# Side-chain swaps in an antibody against a DUF3892 protein

The target is an archaeal DUF3892 domain-containing protein: MTDKWADYLISAVKYNEKKYHIIKVRSHEDIGDKVGPSFEESRKTVVSNLKKGKTYCTIIMKEKWTKGAPIKIVQINGKEFIKTYSNNKEEDNLGELQEL

The starting antibody Fv, with VH and VL each numbered sequentially: VH: QVQLKESGPGLVAPSQSLSITCTVSGFSLTDYAVHWVRQPPGKGLEWLGVIEDRGNKVYNSALMSRLSINRDNSKSQVFLKLNSLQTDDTAIYYCARDKRPHPLIFAYWGQGTLVTVSA VL: DIQMTQSPASLSASVGETVTITCRASENVYLRLAWYQHKQGKSPQLLVYNTDKLAEGVPSRFSGSGSGTQFSLKINSLQPEDFGSYYCQHDYGDRLTFGGGTKLEIK

A model of the two together, with the target as the first chain:
Amino acid sequence: MTDKWADYLISAVKYNEKKYHIIKVRSHEDIGDKVGPSFEESRKTVVSNLKKGKTYCTIIMKEKWTKGAPIKIVQINGKEFIKTYSNNKEEDNLGELQEL
Amino acid sequence: QVQLKESGPGLVAPSQSLSITCTVSGFSLTDYAVHWVRQPPGKGLEWLGVIEDRGNKVYNSALMSRLSINRDNSKSQVFLKLNSLQTDDTAIYYCARDKRPHPLIFAYWGQGTLVTVSA
Amino acid sequence: DIQMTQSPASLSASVGETVTITCRASENVYLRLAWYQHKQGKSPQLLVYNTDKLAEGVPSRFSGSGSGTQFSLKINSLQPEDFGSYYCQHDYGDRLTFGGGTKLEIK
């Protein structure tokens, strides 16, 4: 009944010019019954939090906040990427989110 | 309430294929990943793979050439298929689900089903 | 893939004793480490996640600690229901690995 979707929720993302690397995201704390106030954080902070066991999930605003997908670290050829979908592409990819 | 239950063939011959069904209730397969784990007799747990909420799959590297995981969301079923069976594929096979907010950590498990690979 | 090495492989102890089981990862898994209990004839049961967080319903006599490549599960004041096998599991990345297990037997 207090099952939050994750520790943090990501509603928007800024990629580098070539769209393979995340520069920063718009995040929210998941308060359980609502999405907390937004704040921006770097890719480095998201990766650090994931390593510490914090969890992230994307969210999409339609008529209300709707759960997207869990975000994970995927290692490909010794490099770390953050993705919502496991594949062999050497890129970050959080799916369809607003661009910052 | 969350439940998972495996159903398998019991006994299968070497070189054949193994098919196991995990039937779930209390949640939607489009909301949660389902993992497969096995335990050979006298040995430890071995993660086999996962089908994630959006249908993508990740397999244990040692088994990926022989292993496939599929699902039927409308029947609440996840399927494990392992080809070219060997006797060391004998094991209890489990399906398991995570609990939010922690994906990849298995809070819910089926009862397991023993599969014996023998001539 | 990241290998998880548990020690000891087996351990004998009496009810009331305190035991510690260790787990070593071949690569840094940071804090992404879980522990499971597995009794013969039963399904595995989650005990600890994220290194030191107890799963719901798990008695406080269980505790986890560690970071990086070295982790421990401690069981204070062993009870009869605690005998069985214990497995660590990392969840760093998209492929998971269990340790080889530690069998805890009554002395």

The structures here are computed rather than measured, so read every effect on binding as a prediction.

Round 1. The VH E52N + VL L31I variant is set against the starting design, our first template, and its predicted binding is far inferior. VH Glu52 forms a salt bridge with target Lys72, whereas the shorter, neutral Asn finds no steady partner. VL Ile31 still rests on target Lys52 and adds Gly53, but loses the backbone hydrogen bond to Lys51. The missing charge pair is a plausible cause, though the swaps are not separated. Neither is kept.

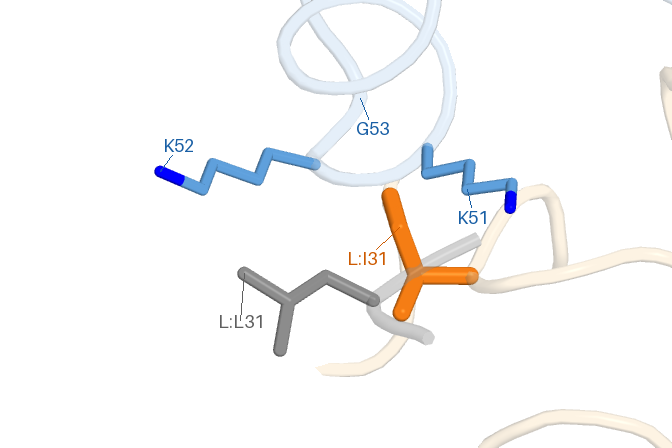
VL L31I beside target Lys51, Lys52 and Gly53, with the old side chain gray, the new one orange and target residues blue. The close-ups each come from a single predicted structure, whose polar contacts are dashed; the text goes by what most predictions agree on, which may be fewer bonds.

Round 2. With VL L31D in place, modeled binding is weaker than the template's. Like Leu, Asp makes the backbone hydrogen bond with target Lys51 and lies against Lys52, so the contacts do not explain the drop. An acid beside lysines looks attractive, but no salt bridge appears to repay the cost of taking it out of water. Leu stays.

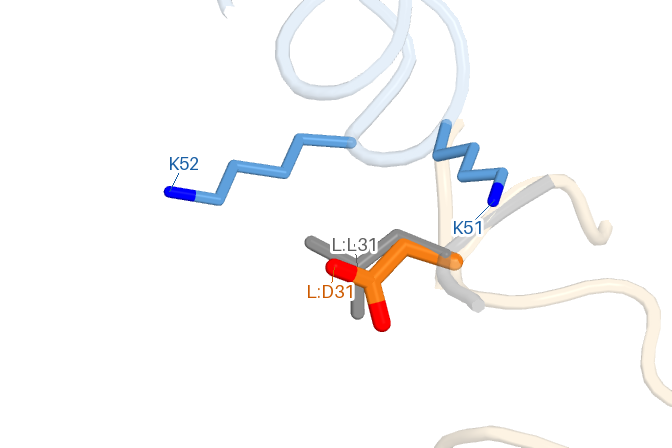
VL L31D next to target Lys51 and Lys52.

Round 3. After VH P101L + VL Y30A, predicted affinity is much lower. In the template, VH Pro101 nestles against target Lys4 and Ala6 and makes a backbone hydrogen bond to Thr55, while VL Tyr30 touches and hydrogen-bonds to target Lys51. The variant cannot be placed reliably on the target, so its contacts are unknown. Losing either proline's rigidity or tyrosine's broad ring could be responsible, and both swaps are dropped.

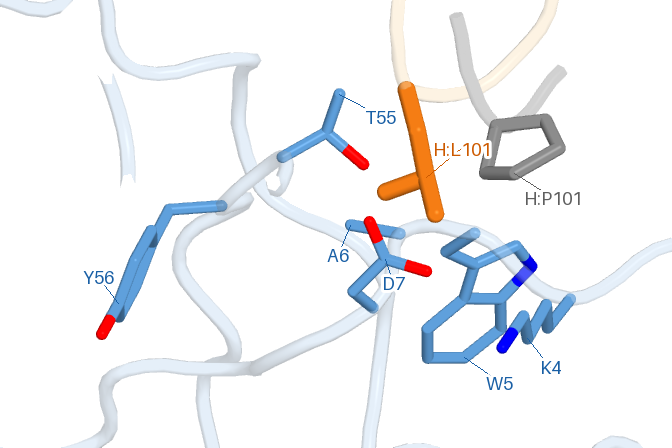
VH P101L, laid onto the template's pose, near target Lys4, Trp5, Ala6 and Thr55.

Round 4. The swap is VL D94V, and its computed consequence for complex formation is a loss. Asp94 sits against target Val74 and hydrogen-bonds to Ser86. Val gives up those contacts and leans on target Lys72 instead. Its side chain cannot accept a hydrogen bond, which suggests that this spot prefers a polar group. Asp remains.

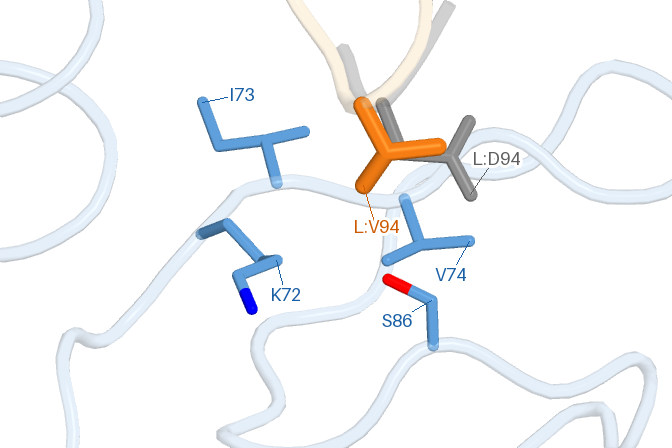
VL D94V with target Lys72, Ile73, Val74 and Ser86.

Round 5. For the VH E52Q + VH P101L variant, predicted affinity declines sharply, and the template stands. Gln lacks the charge that pairs VH Glu52 with target Lys72, and Leu removes the proline ring that meets target Lys4 and Ala6. No trustworthy pose emerges. P101L is shared with round 3, which casts suspicion on it without isolating its effect.

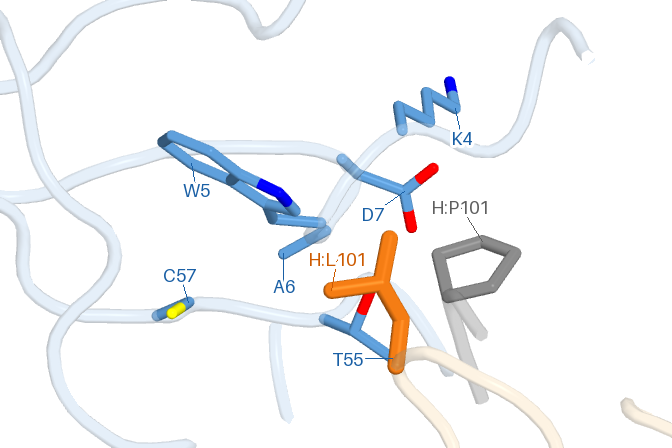
VH P101L, overlaid on the template's pose, with target Lys4, Ala6, Thr55 and Cys57.

Round 6. In terms of binding the target, VH E52D + VH R54G is expected to make the antibody far inferior to the template. Asp52 keeps the negative charge but misses the salt bridge to target Lys72, probably because it is one carbon shorter. Gly54 loses arginine's packing on target Ala69 and its hydrogen bond to Thr84, and nearby VH Asn56 leaves target Tyr85. Much of CDR-H2 lets go, and neither swap is carried forward.

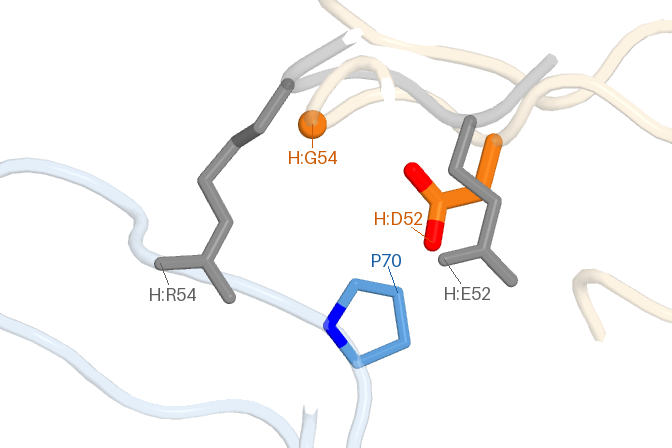
VH E52D + VH R54G near target Pro70, with the template laid onto the new pose.

Round 7. Set against the template, the VL N50Y variant is predicted to bind far more weakly. Asn50, in CDR-L2, hydrogen-bonds to the backbone of target Lys52 and fits against Gly53. With Tyr there is no dependable pose to inspect. A large ring may simply not fit so close to the target's main chain, and Asn is retained.

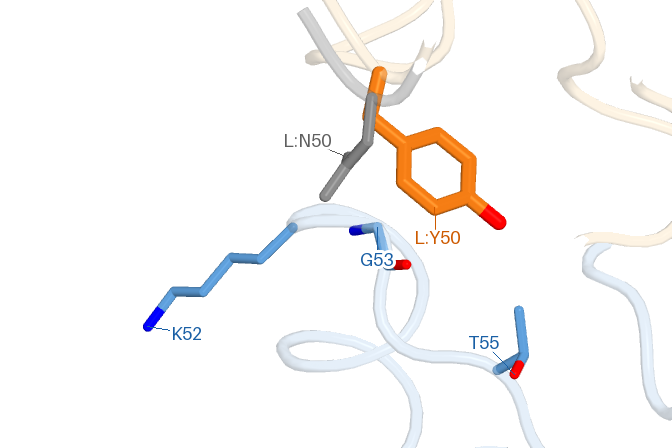
VL N50Y beside target Lys52, Gly53 and Thr55.

Round 8. With VH P101W + VL D94L in place, computed binding is much weaker than the template's. VH Trp101 trades proline's contacts for packing on target Trp5, Cys57, Lys67 and Pro70, plus a hydrogen bond to the Trp5 backbone. VL Leu94 lies along target Ser86, Asn87 and Asn88 but lacks aspartate's hydrogen bond. New contacts evidently need not make up for the original fit. Both swaps are discarded.

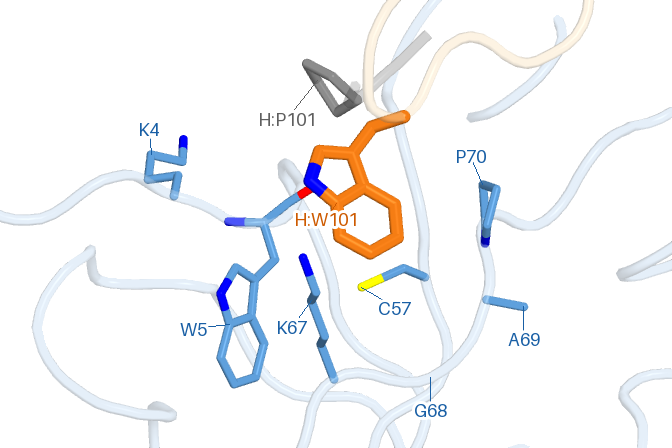
VH P101W among target Trp5, Cys57, Lys67 and Pro70, with the template laid onto the new pose.

Round 9. After VH R54I, predicted affinity is higher. Ile keeps the contact with target Ala69 and gives up arginine's hydrogen bond to Thr84. Elsewhere, VH Glu52 settles against target Pro70 and VH Arg100 against target Asp3. A compact hydrophobic side chain plausibly suits the alanine better, and shedding a positive charge may help on this lysine-rich surface. This variant becomes the template.

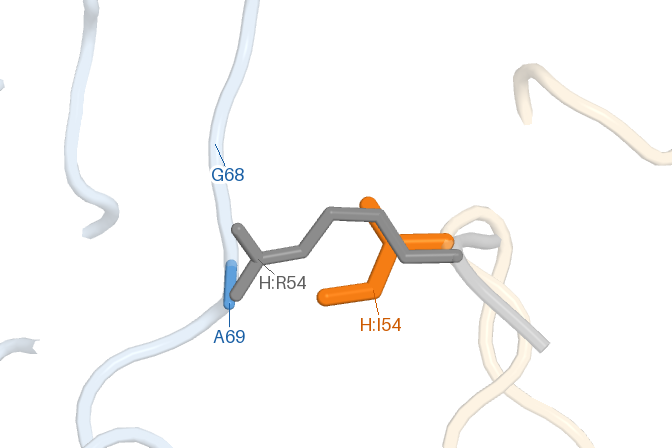
VH R54I by target Gly68 and Ala69, with the earlier binder laid onto the new pose.

Round 10. Next is VH D53Q, and the modeled result for complex formation is a loss. Asp53 forms a salt bridge with target Lys67, while Gln only rests against Lys67 and Pro70. The positive VH Arg100 also ends up close to that lysine. The acid probably both holds the lysine and eases this repulsion, so the template keeps Asp.

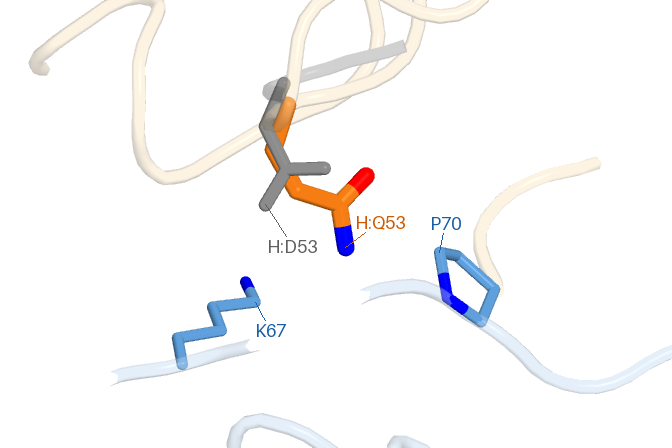
VH D53Q with target Lys67 and Pro70.

Round 11. For the VL Y92W variant, predicted affinity improves. Tyr92, in CDR-L3, touches target Ile73 and hydrogen-bonds to Gln75 and Glu80. Trp forgoes those bonds and spreads across target Leu50, Lys51 and Ile73. Covering this largely nonpolar patch between helix and strand seems to be worth more than the bonds given up. Trp92 joins VH Ile54 in the template.

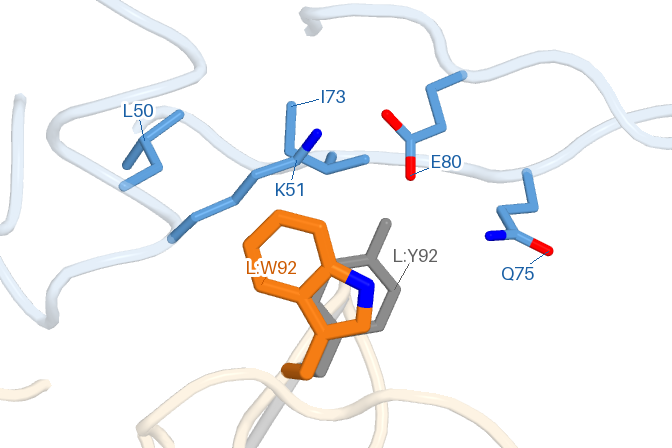
VL Y92W among target Leu50, Lys51, Ile73, Gln75 and Glu80.

Round 12. In terms of binding, VL R32G + VL G93V is expected to leave the antibody inferior to the template. Arg32 hydrogen-bonds to the backbone of target Leu50 and Lys54 and lies against Gly53, and glycine replaces none of this. Val93, like the glycine before it, only grazes target Ile73. The contacts point toward the lost arginine as the cause, and the pair is set aside.

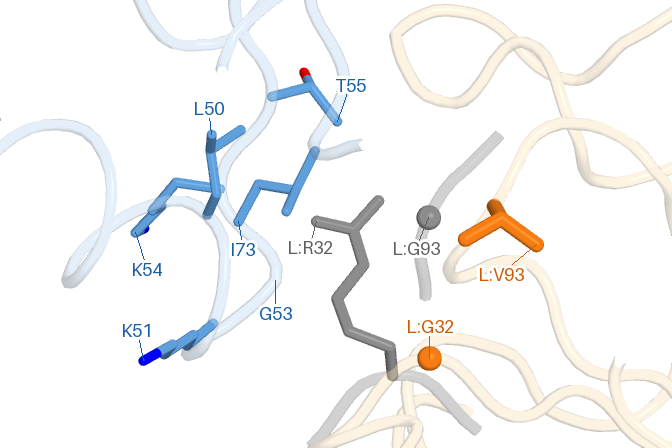
VL R32G + VL G93V with target Leu50, Gly53, Lys54 and Ile73.

Round 13. The VH R100H variant is compared with the template, and its predicted binding is inferior. Arg100, in CDR-H3, hydrogen-bonds to the backbone of target Asp3 and lies along Asp3 and Trp5. His keeps Trp5 but bonds to the Lys4 backbone instead, and neighboring VH Pro101 loses its hydrogen bond to target Thr55. Arginine's longer reach seems useful, and it stays.

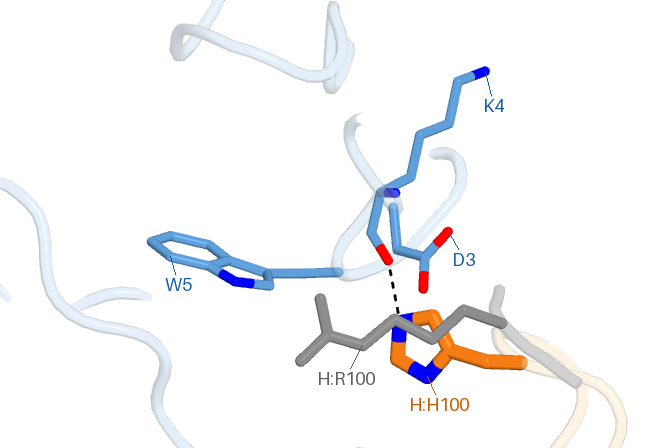
VH R100H near target Asp3, Lys4 and Trp5.

Round 14. With VL W92D in place, modeled binding is far weaker than the template's. Where Trp covers target Leu50, Lys51 and Ile73, the small, charged Asp merely brushes Lys72 and Ile73. The effect reaches the other chain, where VH Glu52 loses its salt bridge to target Lys72 and VH Asn56 leaves target Tyr85. The large ring appears to steady the wider interface, and it is retained.

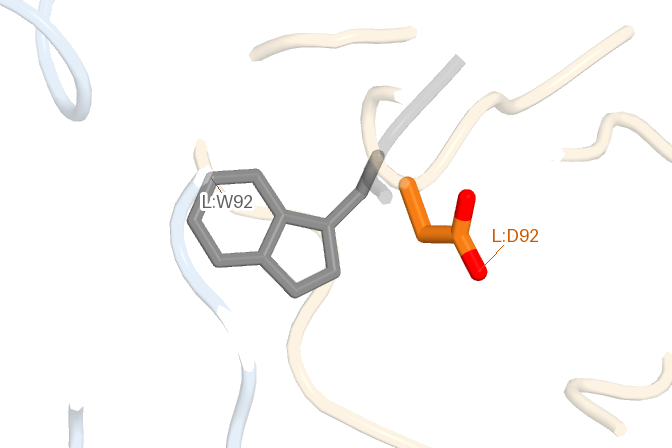
VL W92D, with the template laid onto the new pose and no target residue close enough to draw.

Round 15. After VL R32G alone, predicted affinity is much lower, and the template is unchanged. The bonds to the backbone of target Leu50 and Lys54 vanish, and VL Leu31 and VL Asn50 lose their hydrogen bonds to the same stretch. Helix ends like this one expose carbonyl oxygens, which likely explains why arginine suits it. The milder drop in round 12 suggests that G93V offers some compensation, though its faint contact does not show how.

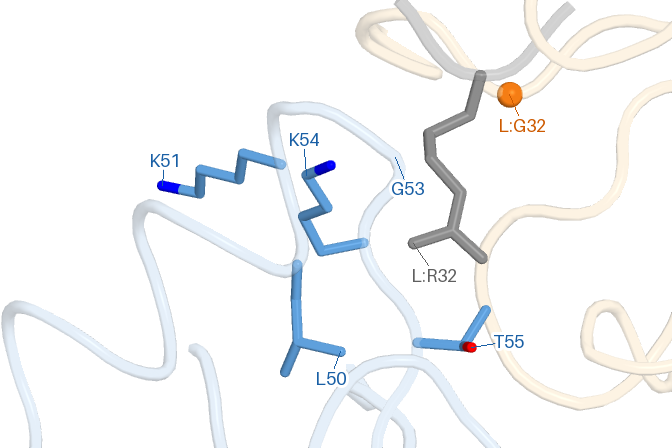
VL R32G beside target Leu50, Lys51, Gly53 and Lys54.

Round 16. For VH N56R + VL N50Y, the computed consequence for complex formation is a large loss. In the template, VH Asn56 rests on target Tyr85 and VL Asn50 meets target Lys52 and Gly53. The variant has no reliable placement. Since N50Y alone behaves this way in round 7, we learn little about Arg56, and neither swap is kept.

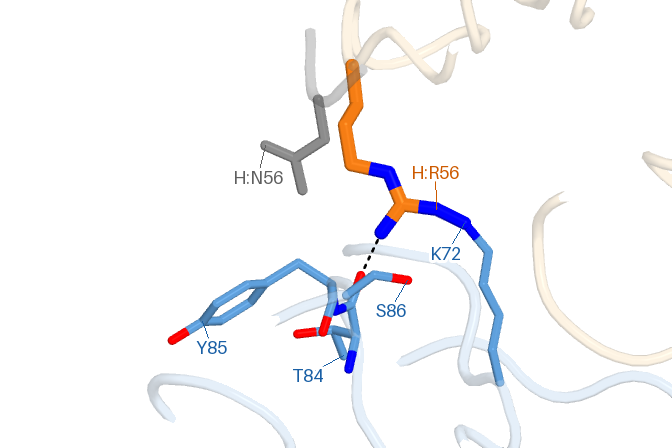
VH N56R with target Lys72, Thr84, Tyr85 and Ser86.

Round 17. For the VH R100G variant, predicted affinity declines. Gly only skims target Asp3, Lys4 and Trp5, without arginine's packing or its hydrogen bond to the Asp3 backbone. Together with round 13, this suggests that a long hydrogen-bond donor best reaches the target's N-terminal loop. Arg remains.

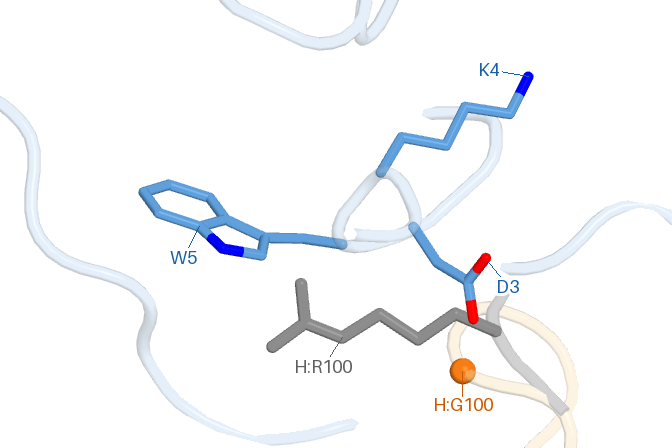
VH R100G next to target Asp3, Lys4 and Trp5.

Round 18. In terms of binding, VL L31V + VL G93Y is expected to make the antibody superior to the template. Gly93 hardly reaches target Ile73, but Tyr packs against Ile73, Gln75 and Glu80 and hydrogen-bonds to Gln75 and Glu80, the partners released in round 11. VL Glu27 also gains a bond to target Gln75. Val31 keeps its contact with target Lys52 but loses the backbone bond to Lys51. The tyrosine looks the likelier contributor, though neither swap is tested alone. Both are kept.

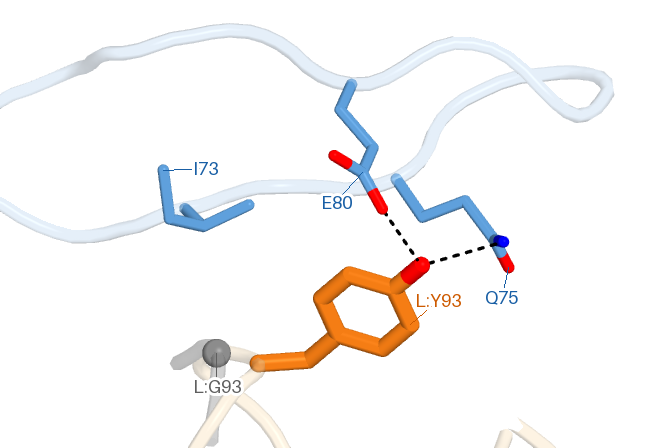
VL G93Y with target Ile73, Gln75 and Glu80.

The best design overall carries VH R54I + VL L31V + VL Y92W + VL G93Y. Its interface is modeled with confidence, and it is predicted to bind far better than the starting antibody.

Its sequence: VH: QVQLKESGPGLVAPSQSLSITCTVSGFSLTDYAVHWVRQPPGKGLEWLGVIEDIGNKVYNSALMSRLSINRDNSKSQVFLKLNSLQTDDTAIYYCARDKRPHPLIFAYWGQGTLVTVSA VL: DIQMTQSPASLSASVGETVTITCRASENVYVRLAWYQHKQGKSPQLLVYNTDKLAEGVPSRFSGSGSGTQFSLKINSLQPEDFGSYYCQHDWYDRLTFGGGTKLEIK

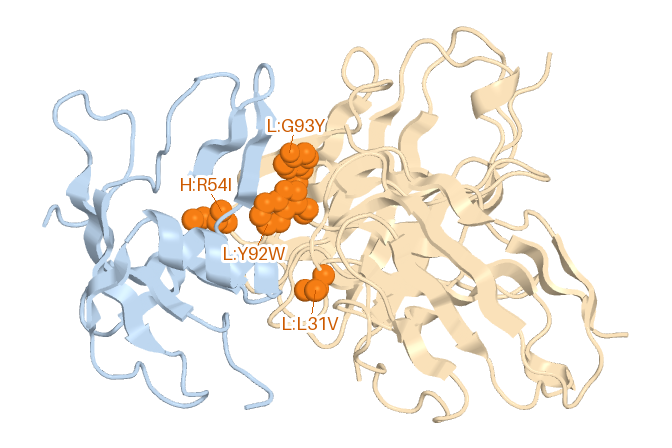
The whole final complex, with the target pale blue, the binder pale orange and the side chains that differ from the start as orange spheres.

So what does this target want? On VH, the predictions favor acids facing its lysines: Glu52, long enough to reach target Lys72, and Asp53 opposite target Lys67. Beside them, a compact hydrophobic residue at VH 54 suits target Ala69. The target's N-terminal loop is best met by the long VH Arg100 and, judging only from paired swaps, the rigid VH Pro101. The case for VH Glu52 also rests on paired swaps.

On VL, the predictions favor Arg32 and a small, polar Asn50 as hydrogen-bond donors to the backbone around the end of the target's helix. In CDR-L3 they favor a broad aromatic ring at 92 over target Leu50, Lys51 and Ile73, and Asp94 to bond with target Ser86. VL Tyr93, favored in combination with VL Val31, supplies a ring and a hydroxyl for target Gln75 and Glu80.

The same predictions argue against neutralizing the CDR-H2 acids, shortening VL Arg32 or VH Arg100, or adding bulk at VL 50 or VH 101. They also disfavor Asp at VL 31 or 92 and aliphatic side chains at VL 94. Even on a surface this rich in lysine, an acid seems to pay only where it reaches a specific partner.